Scientist: A glutamate in one loop of this target meets the binder through both its backbone and its side chain. The target is an HTH arsR-type domain-containing protein, and the binder is a nanobody.

Target: MTMPSTPMALAASAHKASRLLKLMASEQRLMILCKLSEAEQSAGELTELVGLSQGAASQHLQKMRSEGLVDTRRDAQTIYYRLADDAARQVIDLLCNIYGKGD

Starting nanobody: EVQLLESGGGLVQPGGSLRLSCAASGFDLSRWAMSWVRQAPGKGPEWVSGIYSRGDFIAYADSVKGRFTISRDNSKNTLYLQMNSLRAEDTAVYYCARSRGLRYPGGIAYRGQGTLVTVSS

Predicted complex (target, then binder):
Amino acid sequence: MTMPSTPMALAASAHKASRLLKLMASEQRLMILCKLSEAEQSAGELTELVGLSQGAASQHLQKMRSEGLVDTRRDAQTIYYRLADDAARQVIDLLCNIYGKGD
Amino acid sequence: EVQLLESGGGLVQPGGSLRLSCAASGFDLSRWAMSWVRQAPGKGPEWVSGIYSRGDFIAYADSVKGRFTISRDNSKNTLYLQMNSLRAEDTAVYYCARSRGLRYPGGIAYRGQGTLVTVSS
Repeated sequence: MTMPSTPMALAASAHKASRLLKLMASEQRLMILCKLSEAEQSAGELTELVGLSQGAASQHLQKMRSEGLVDTRRDAQTIYYRLADDAARQVIDLLCNIYGKGD
Repeated sequence: EVQLLESGGGLVQPGGSLRLSCAASGFDLSRWAMSWVRQAPGKGPEWVSGIYSRGDFIAYADSVKGRFTISRDNSKNTLYLQMNSLRAEDTAVYYCARSRGLRYPGGIAYRGQGTLVTVSS
């Protein structure tokens, strides 16, 4: 994304980017998003991954869904989460590349 | 149980085309980000392209952008790579793999045996 040159356009872009980064600034959310960059996951699979209580994991998922970072699909009896925001996906890809240790 | 089988490689002249296939078994391809990775003789692995679970996000290495097209048919549990305008430097063994992300090639732990593409006049 190329940053706009006008002061008003730059401020709007900075606000949008700042909001995204604030939503992602959680260790648990970053872990969830990193796993979702690989594959769609159920709430149960994500809960096991991050080691949170089911309720705590659900709160993160609900917030990220309400903000458009993730969405869901139904496959038979299972609901899968996935990355829905392209900007979030690009940030997560970058961070996993910089800090990823499961090469 | 998890298996990936690449096919469609062969000998082709510069400027030619090939279509690679990757048949997945033992897992649901539709859930996974997938990638093509290639390894030329004497070189390390090079990420070529990645595609997300529903095909809604796709990325290519700069060296192949505009010439290669990644696609998936989730109903057939199969990944594809259409390679056009082939060059000698595209010569490599091509592997499909489950990915950690669209542009992060670190997820090559589950890949097939590969399919050899040779581009030579």

How do they fit together?

Colleague: Numbering each chain sequentially, with no antibody scheme, that glutamate is target E40. It meets binder R31 in CDR1 and binder S53 and R54 in CDR2, while CDR3 lies against the target's helices. All structures and binding outcomes here are computed, not measured.

Scientist: The first trial is G to R at position 106, where the CDR3 glycine has no steady target contact. Might this variant be expected to bind more poorly?

Colleague: No; it should bind better, and it becomes the incumbent, the design that further substitutions build on. The arginine forms a salt bridge with target E38, so the gain probably comes from bringing a positive charge to an acidic surface.

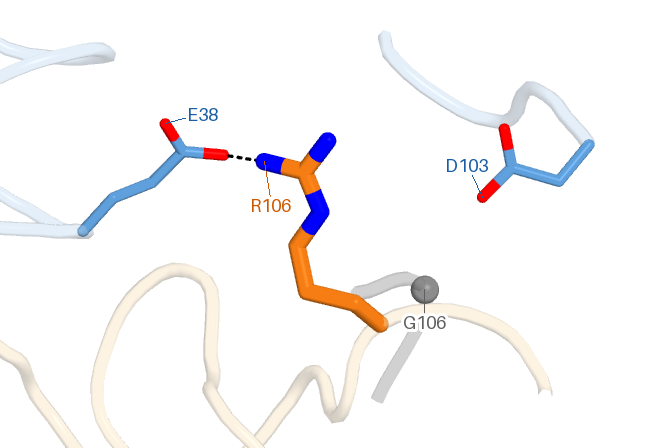
G to R at binder position 106 near target E38 and D103, with the old side chain gray, the new one orange and target residues blue. Only one of the repeated predictions is pictured each time, with dashes for its possible hydrogen bonds; some don't hold up in repeat predictions, and the text doesn't count them.

Scientist: In CDR2, R54 pairs with target E40 but lies against the like charges of target R73 and R82. Which direction does affinity move with R to F at position 54?

Colleague: It is predicted to stay about level, so the incumbent remains. Phenylalanine rests against target E40 and R73. Relief from repulsion may roughly offset the lost salt bridge.

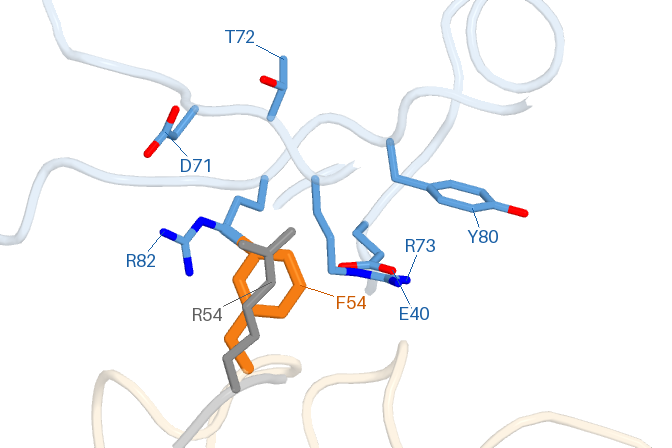
R to F at binder position 54, with target E40, R73 and R82.

Scientist: Binder G107 in CDR3 only grazes target D103. Is complex formation favoured or disfavoured by G to Y at position 107?

Colleague: Neither; the prediction is much the same, and glycine stays. The tyrosine finds no lasting partner on the target, which presumably leaves its ring with little to contribute.

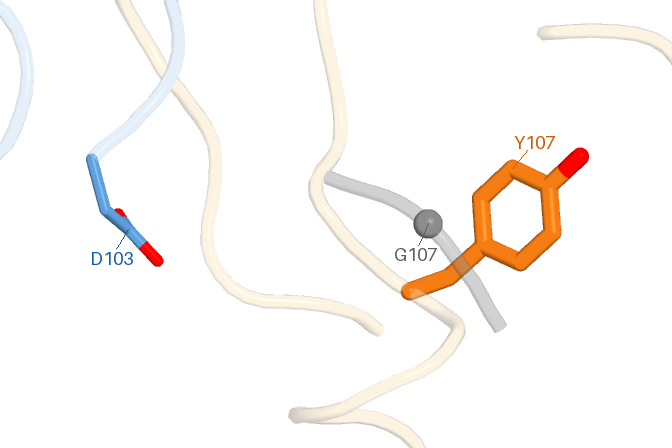
G to Y at binder position 107, with target D103.

Scientist: Y52 in CDR2 hydrogen-bonds to the backbone of target L36 and sits against target S37 and L83. Would a variant with Y to V at position 52 outcompete the incumbent?

Colleague: No, it is predicted to lose by a wide margin. No reliable bound arrangement emerges, so there are no new contacts to describe. Valine may be too short to fill the ring's place.

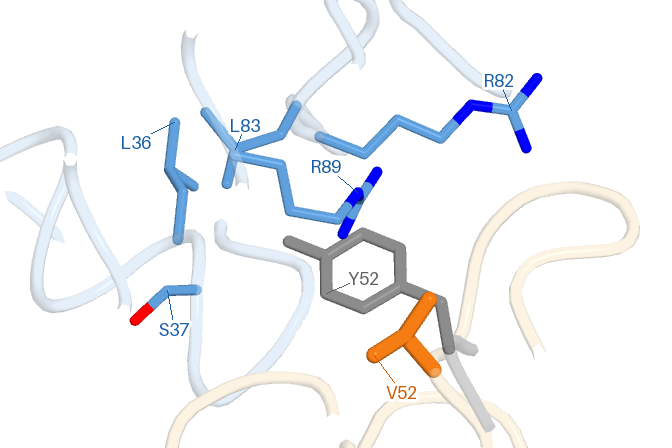
Y to V at binder position 52, with target L36, S37 and L83.

Scientist: How would Y to L at position 52, replacing that same tyrosine, change the interaction?

Colleague: It is expected to weaken it greatly, and again the binder cannot be placed with confidence. Leucine is larger than valine but also lacks the flat ring and hydroxyl, suggesting that hydrophobicity alone is insufficient.

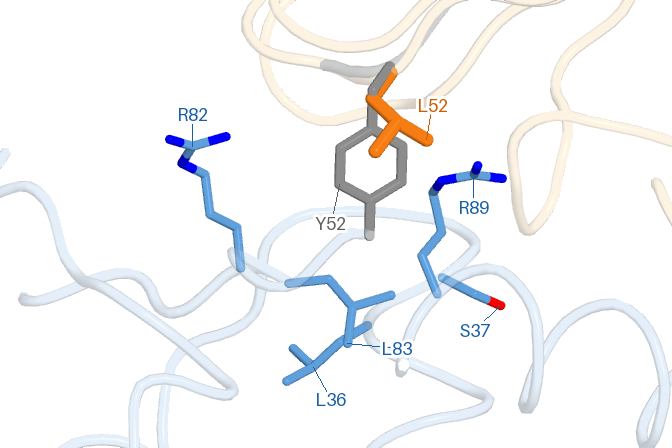
Y to L at binder position 52, with the variant laid onto the earlier design's pose beside target L36, S37 and L83.

Scientist: Binder R31 hydrogen-bonds to the target's E40 backbone and Q41, forms a salt bridge with its E45 and leans on its Y80. Might R to W at position 31 be expected to give poorer binding?

Colleague: Yes, far poorer binding is expected, with no trustworthy pose. Tryptophan offers bulk, but probably cannot replace the charge and multiple hydrogen-bond donors that let arginine serve these neighbours together.

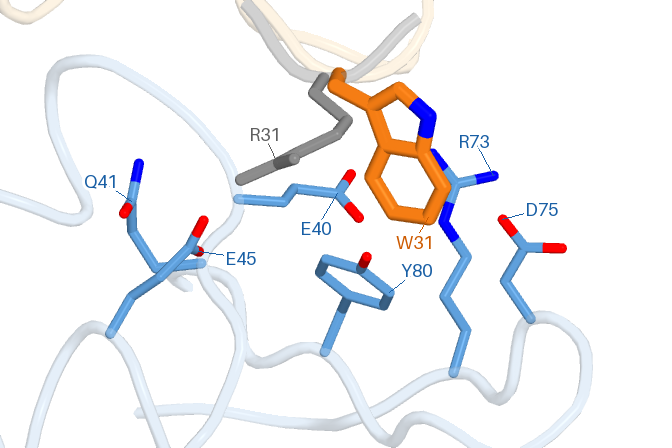
R to W at binder position 31, with target E40, Q41, E45 and Y80.

Scientist: Binder S53 touches target E40 and hydrogen-bonds to it. Which way does affinity move with S to N at position 53?

Colleague: Downward, in the prediction. Asparagine keeps both kinds of contact, but neighbouring binder R54 loses its salt bridge to target E40. The larger side chain may disturb the fit around that glutamate.

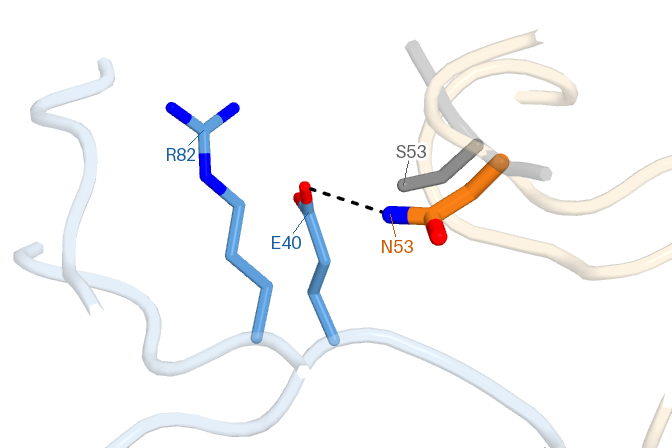
S to N at binder position 53, with target E40 and R82.

Scientist: In CDR3, R100 lies along target E38, pairs with its charge and hydrogen-bonds to the backbone of target G100. Does R to N at position 100 favour or disfavour the complex?

Colleague: It is predicted to disfavour it. Asparagine merely brushes target E38, probably because it has neither the length nor the charge to hold it.

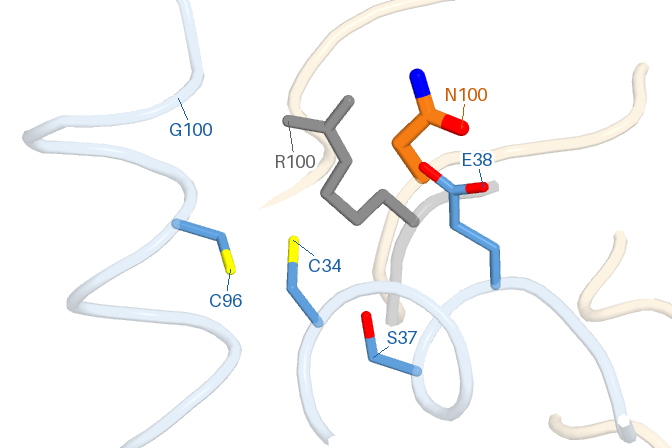
R to N at binder position 100, with target E38 and G100.

Scientist: F57 in CDR2 rests on target A84, D86 and R89. Would a variant with F to W at position 57 outcompete the incumbent?

Colleague: Yes, the prediction suggests it would, and it takes over, carrying binder R106 along. Tryptophan keeps those contacts and adds target L83 and D85. Its broader ring seems to outweigh the loss of two links to target E40, the hydrogen bond from binder S53 and the salt bridge from binder R54. That arginine also moves clear of target R73, which may help.

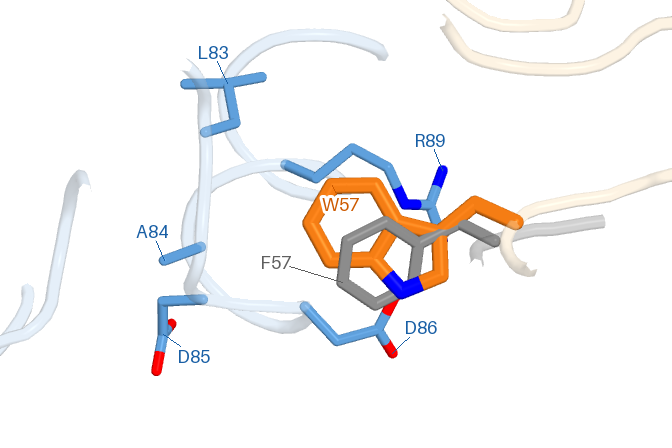
F to W at binder position 57, with target L83, A84, D85, D86 and R89.

Scientist: With that tryptophan covering target L83 through D86 and R89, how would W to Y at position 57 change the interaction?

Colleague: It would weaken it, as modelled, so tryptophan stays. Tyrosine retains only target R89, which fits the idea that this patch rewards a wide aromatic face.

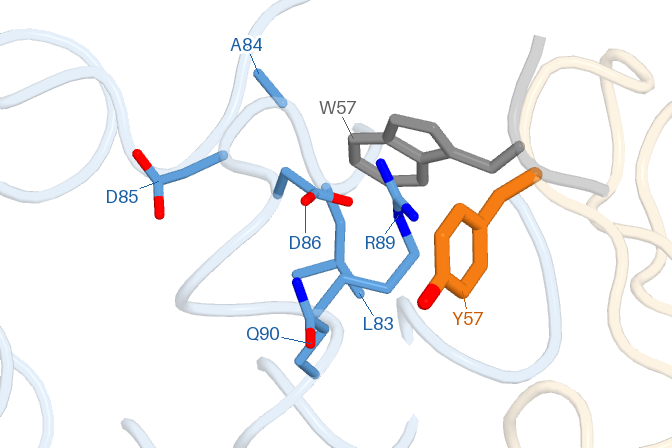
W to Y at binder position 57, with target L83, A84, D85, D86 and R89.

Scientist: In this incumbent, binder Y52 nestles against target S37, L83 and R89. Might Y to S at position 52 be expected to make binding poorer?

Colleague: Yes, much poorer binding is expected. Serine hardly reaches target R89, and binder R31 stops packing against target E40. Binder R54 regains its bridge to target E40, along with its closeness to target R73, and binder R100 bonds to the target G100 backbone. Apparently none of this makes up for the missing tyrosine.

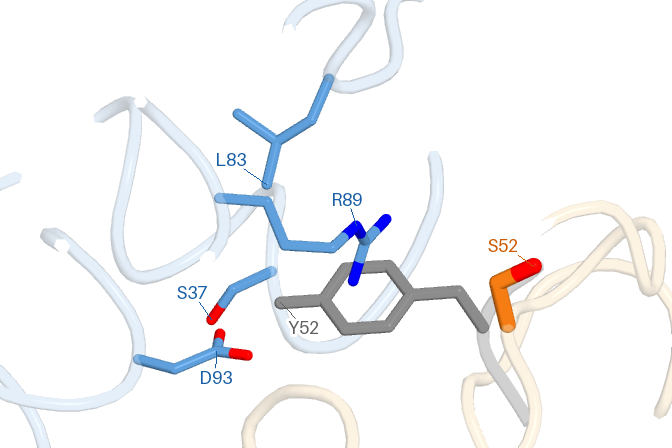
Y to S at binder position 52, with target S37, L83 and R89.

Scientist: Binder R31 engages target E40, Q41, E45 and Y80, while binder R54 now pairs with target D71 and lies against target R82. Where does affinity move with R to S at position 31 plus R to A at position 54?

Colleague: Sharply downward, by prediction, and the bound geometry is uncertain. Losing the R31 network is a plausible cause, given the tryptophan result there, but this trial cannot separate the two substitutions.

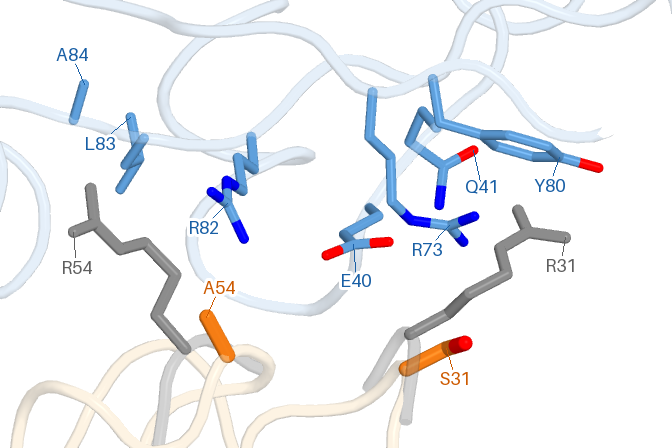
R to S at binder position 31 and R to A at position 54, with target E40, Q41, Y80 and R82.

Scientist: A33 in CDR1 makes a backbone-to-backbone hydrogen bond with target E38. Is complex formation favoured or disfavoured by A to G at position 33?

Colleague: Strongly disfavoured, as computed. Glycine keeps that bond, so the contacts don't explain it. Removing the methyl group might loosen the loop or its packing within the nanobody.

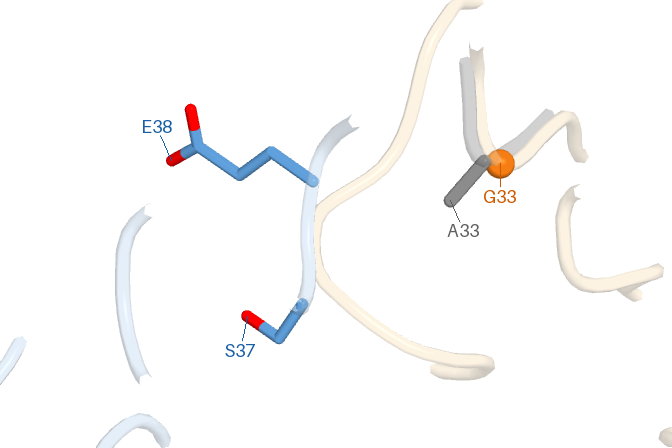
A to G at binder position 33, with target S37 and E38.

Scientist: Y to T at position 52 replaces the ring lying against target S37, L83 and R89. Would that variant outcompete the incumbent?

Colleague: No, it is expected to lose heavily. Threonine only skims target R89. Binder S53 recovers its hydrogen bond to target E40, while binder R31 loses its packing there. As with valine, leucine and serine, a smaller, nonaromatic side chain seems unable to stand in for tyrosine.

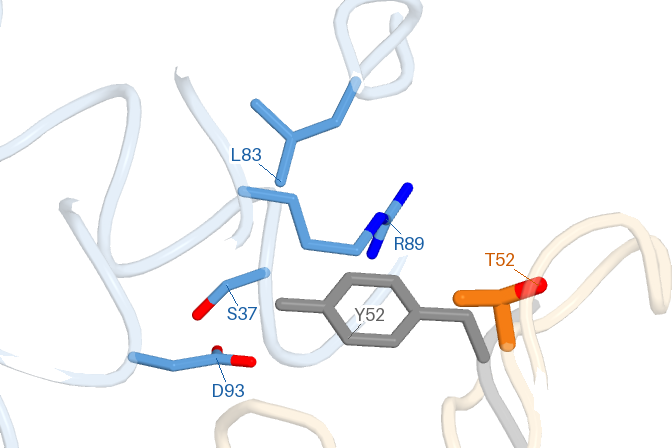
Y to T at binder position 52, with target S37, L83 and R89.

Scientist: Y104 in CDR3 has no persistent target contact in this incumbent. How would Y to G at position 104 change the interaction?

Colleague: It is predicted to weaken it. Glycine has no persistent contact either, leaving the cause unclear. Perhaps it makes CDR3 too flexible.

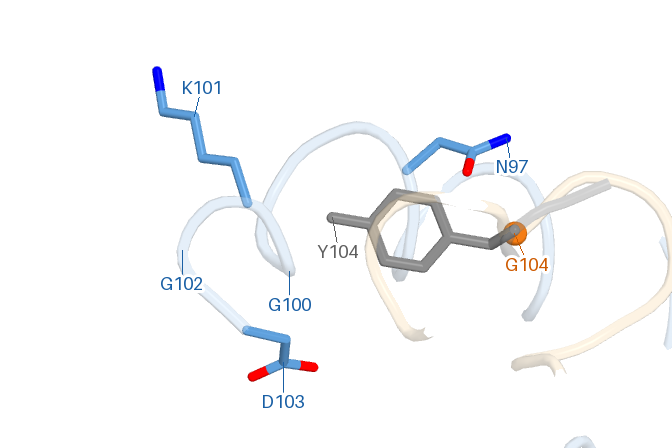
Y to G at binder position 104, with target N97, G100 and D103.

Scientist: L29 in CDR1 makes no steady contact with the target, and binder R54 pairs with target D71 while pressing on the positive target R82. Might L to F at position 29 with R to Q at position 54 be expected to bind more poorly?

Colleague: No; the variant should bind better, and it becomes the incumbent. Binder F29 also lacks steady contact, while Q54 settles against target R73 and R82. Binder Y52 now touches target R82, and binder S53 hydrogen-bonds to target E40 and R82. A neutral, polar residue may suit this positive patch, and phenylalanine may support CDR1 internally, but neither can be credited alone.

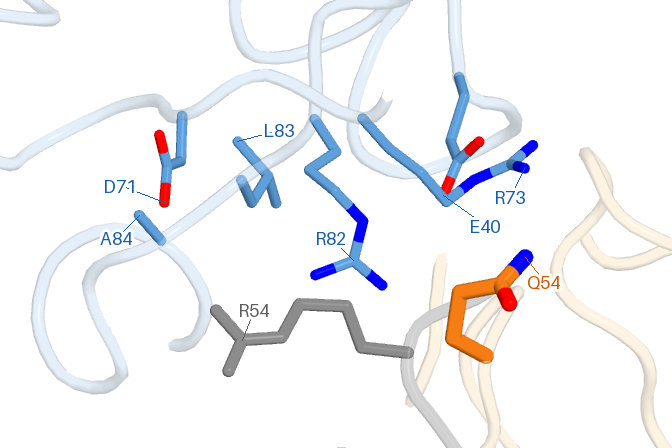
R to Q at binder position 54, with target E40, R73 and R82.

Scientist: S30 in CDR1 lightly touches target E40 and R73, and D56 in CDR2 forms a salt bridge with target R82. Which direction does affinity take with S to D at position 30 and D to S at position 56?

Colleague: Downward, according to the prediction. Binder D30 sits near the like charge of target D75, and S56 has no stable partner. Binder D28 moves away from target D75, but binder R31 and Y52 lose contact with target Q41 and R82 respectively. The new repulsion, the lost salt bridge or both could be responsible.

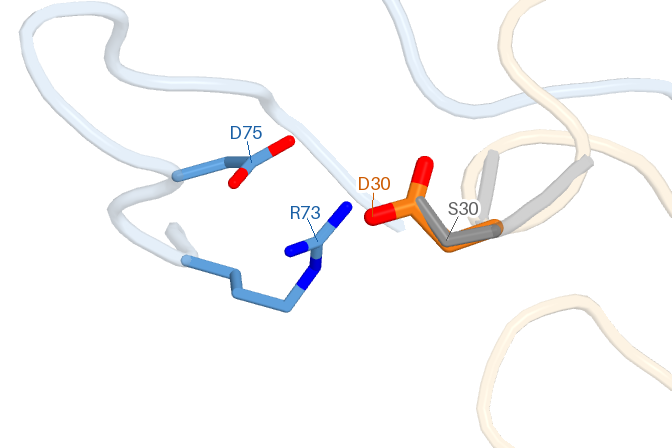
S to D at binder position 30, with target R73 and D75.

Scientist: Binder Y104 now rests on target N97, and binder R106 pairs with target E38 and touches target C96. Is the complex favoured or disfavoured by Y to E at position 104 together with R to Y at position 106?

Colleague: Disfavoured, as modelled. The glutamate scarcely meets target N97, and the new tyrosine lies on target C96 and N97 without the salt bridge. Binder R31 also loses its bond to target Q41. Together the substitutions make CDR3 more negative, which probably suits this acidic surface poorly.

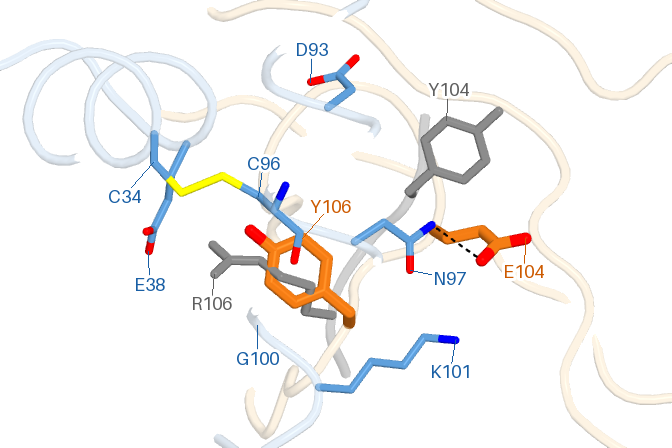
Y to E at binder position 104 and R to Y at position 106, with target E38, C96 and N97.

Scientist: Which design ranks highest overall?

Colleague: The one with L to F at position 29, R to Q at position 54, F to W at position 57 and G to R at position 106. It is predicted to bind far better than the start, with a confidently modelled interface.

Its sequence: EVQLLESGGGLVQPGGSLRLSCAASGFDFSRWAMSWVRQAPGKGPEWVSGIYSQGDWIAYADSVKGRFTISRDNSKNTLYLQMNSLRAEDTAVYYCARSRGLRYPRGIAYRGQGTLVTVSS

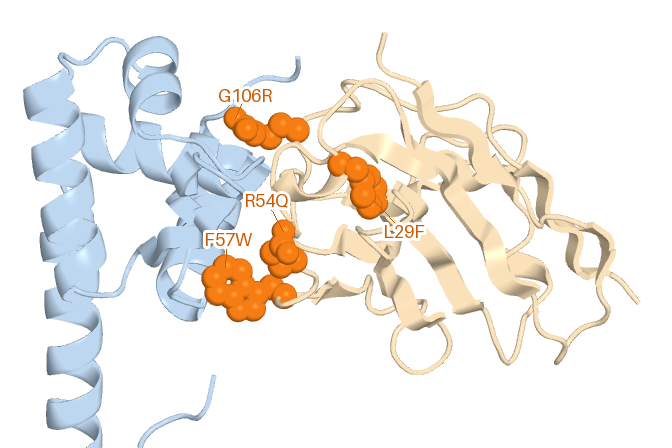
The whole final complex, with the target pale blue, the binder pale orange and side chains that differ from the start as orange spheres.

Scientist: So what does this target want from a binder?

Colleague: The predictions favour arginines facing its acidic residues: binder R31 at the target's E40 loop and E45, and binder R100 and R106 around target E38 and D103. Near target R73 and R82 they favour neutral or acidic partners, such as binder Q54 and D56, although that evidence comes from paired substitutions, with Q54 accompanied by F29.

For packing, they favour tyrosine at binder position 52, against target S37 and L83, and tryptophan at 57, across target L83 through D86 and R89. They also prefer keeping the small binder residues A33 and S53. The changes to avoid are smaller, nonaromatic side chains at binder position 52, loss of arginine at 31 or 100, and glycine at 33 or 104, where a side chain appears to matter even without steady target contact.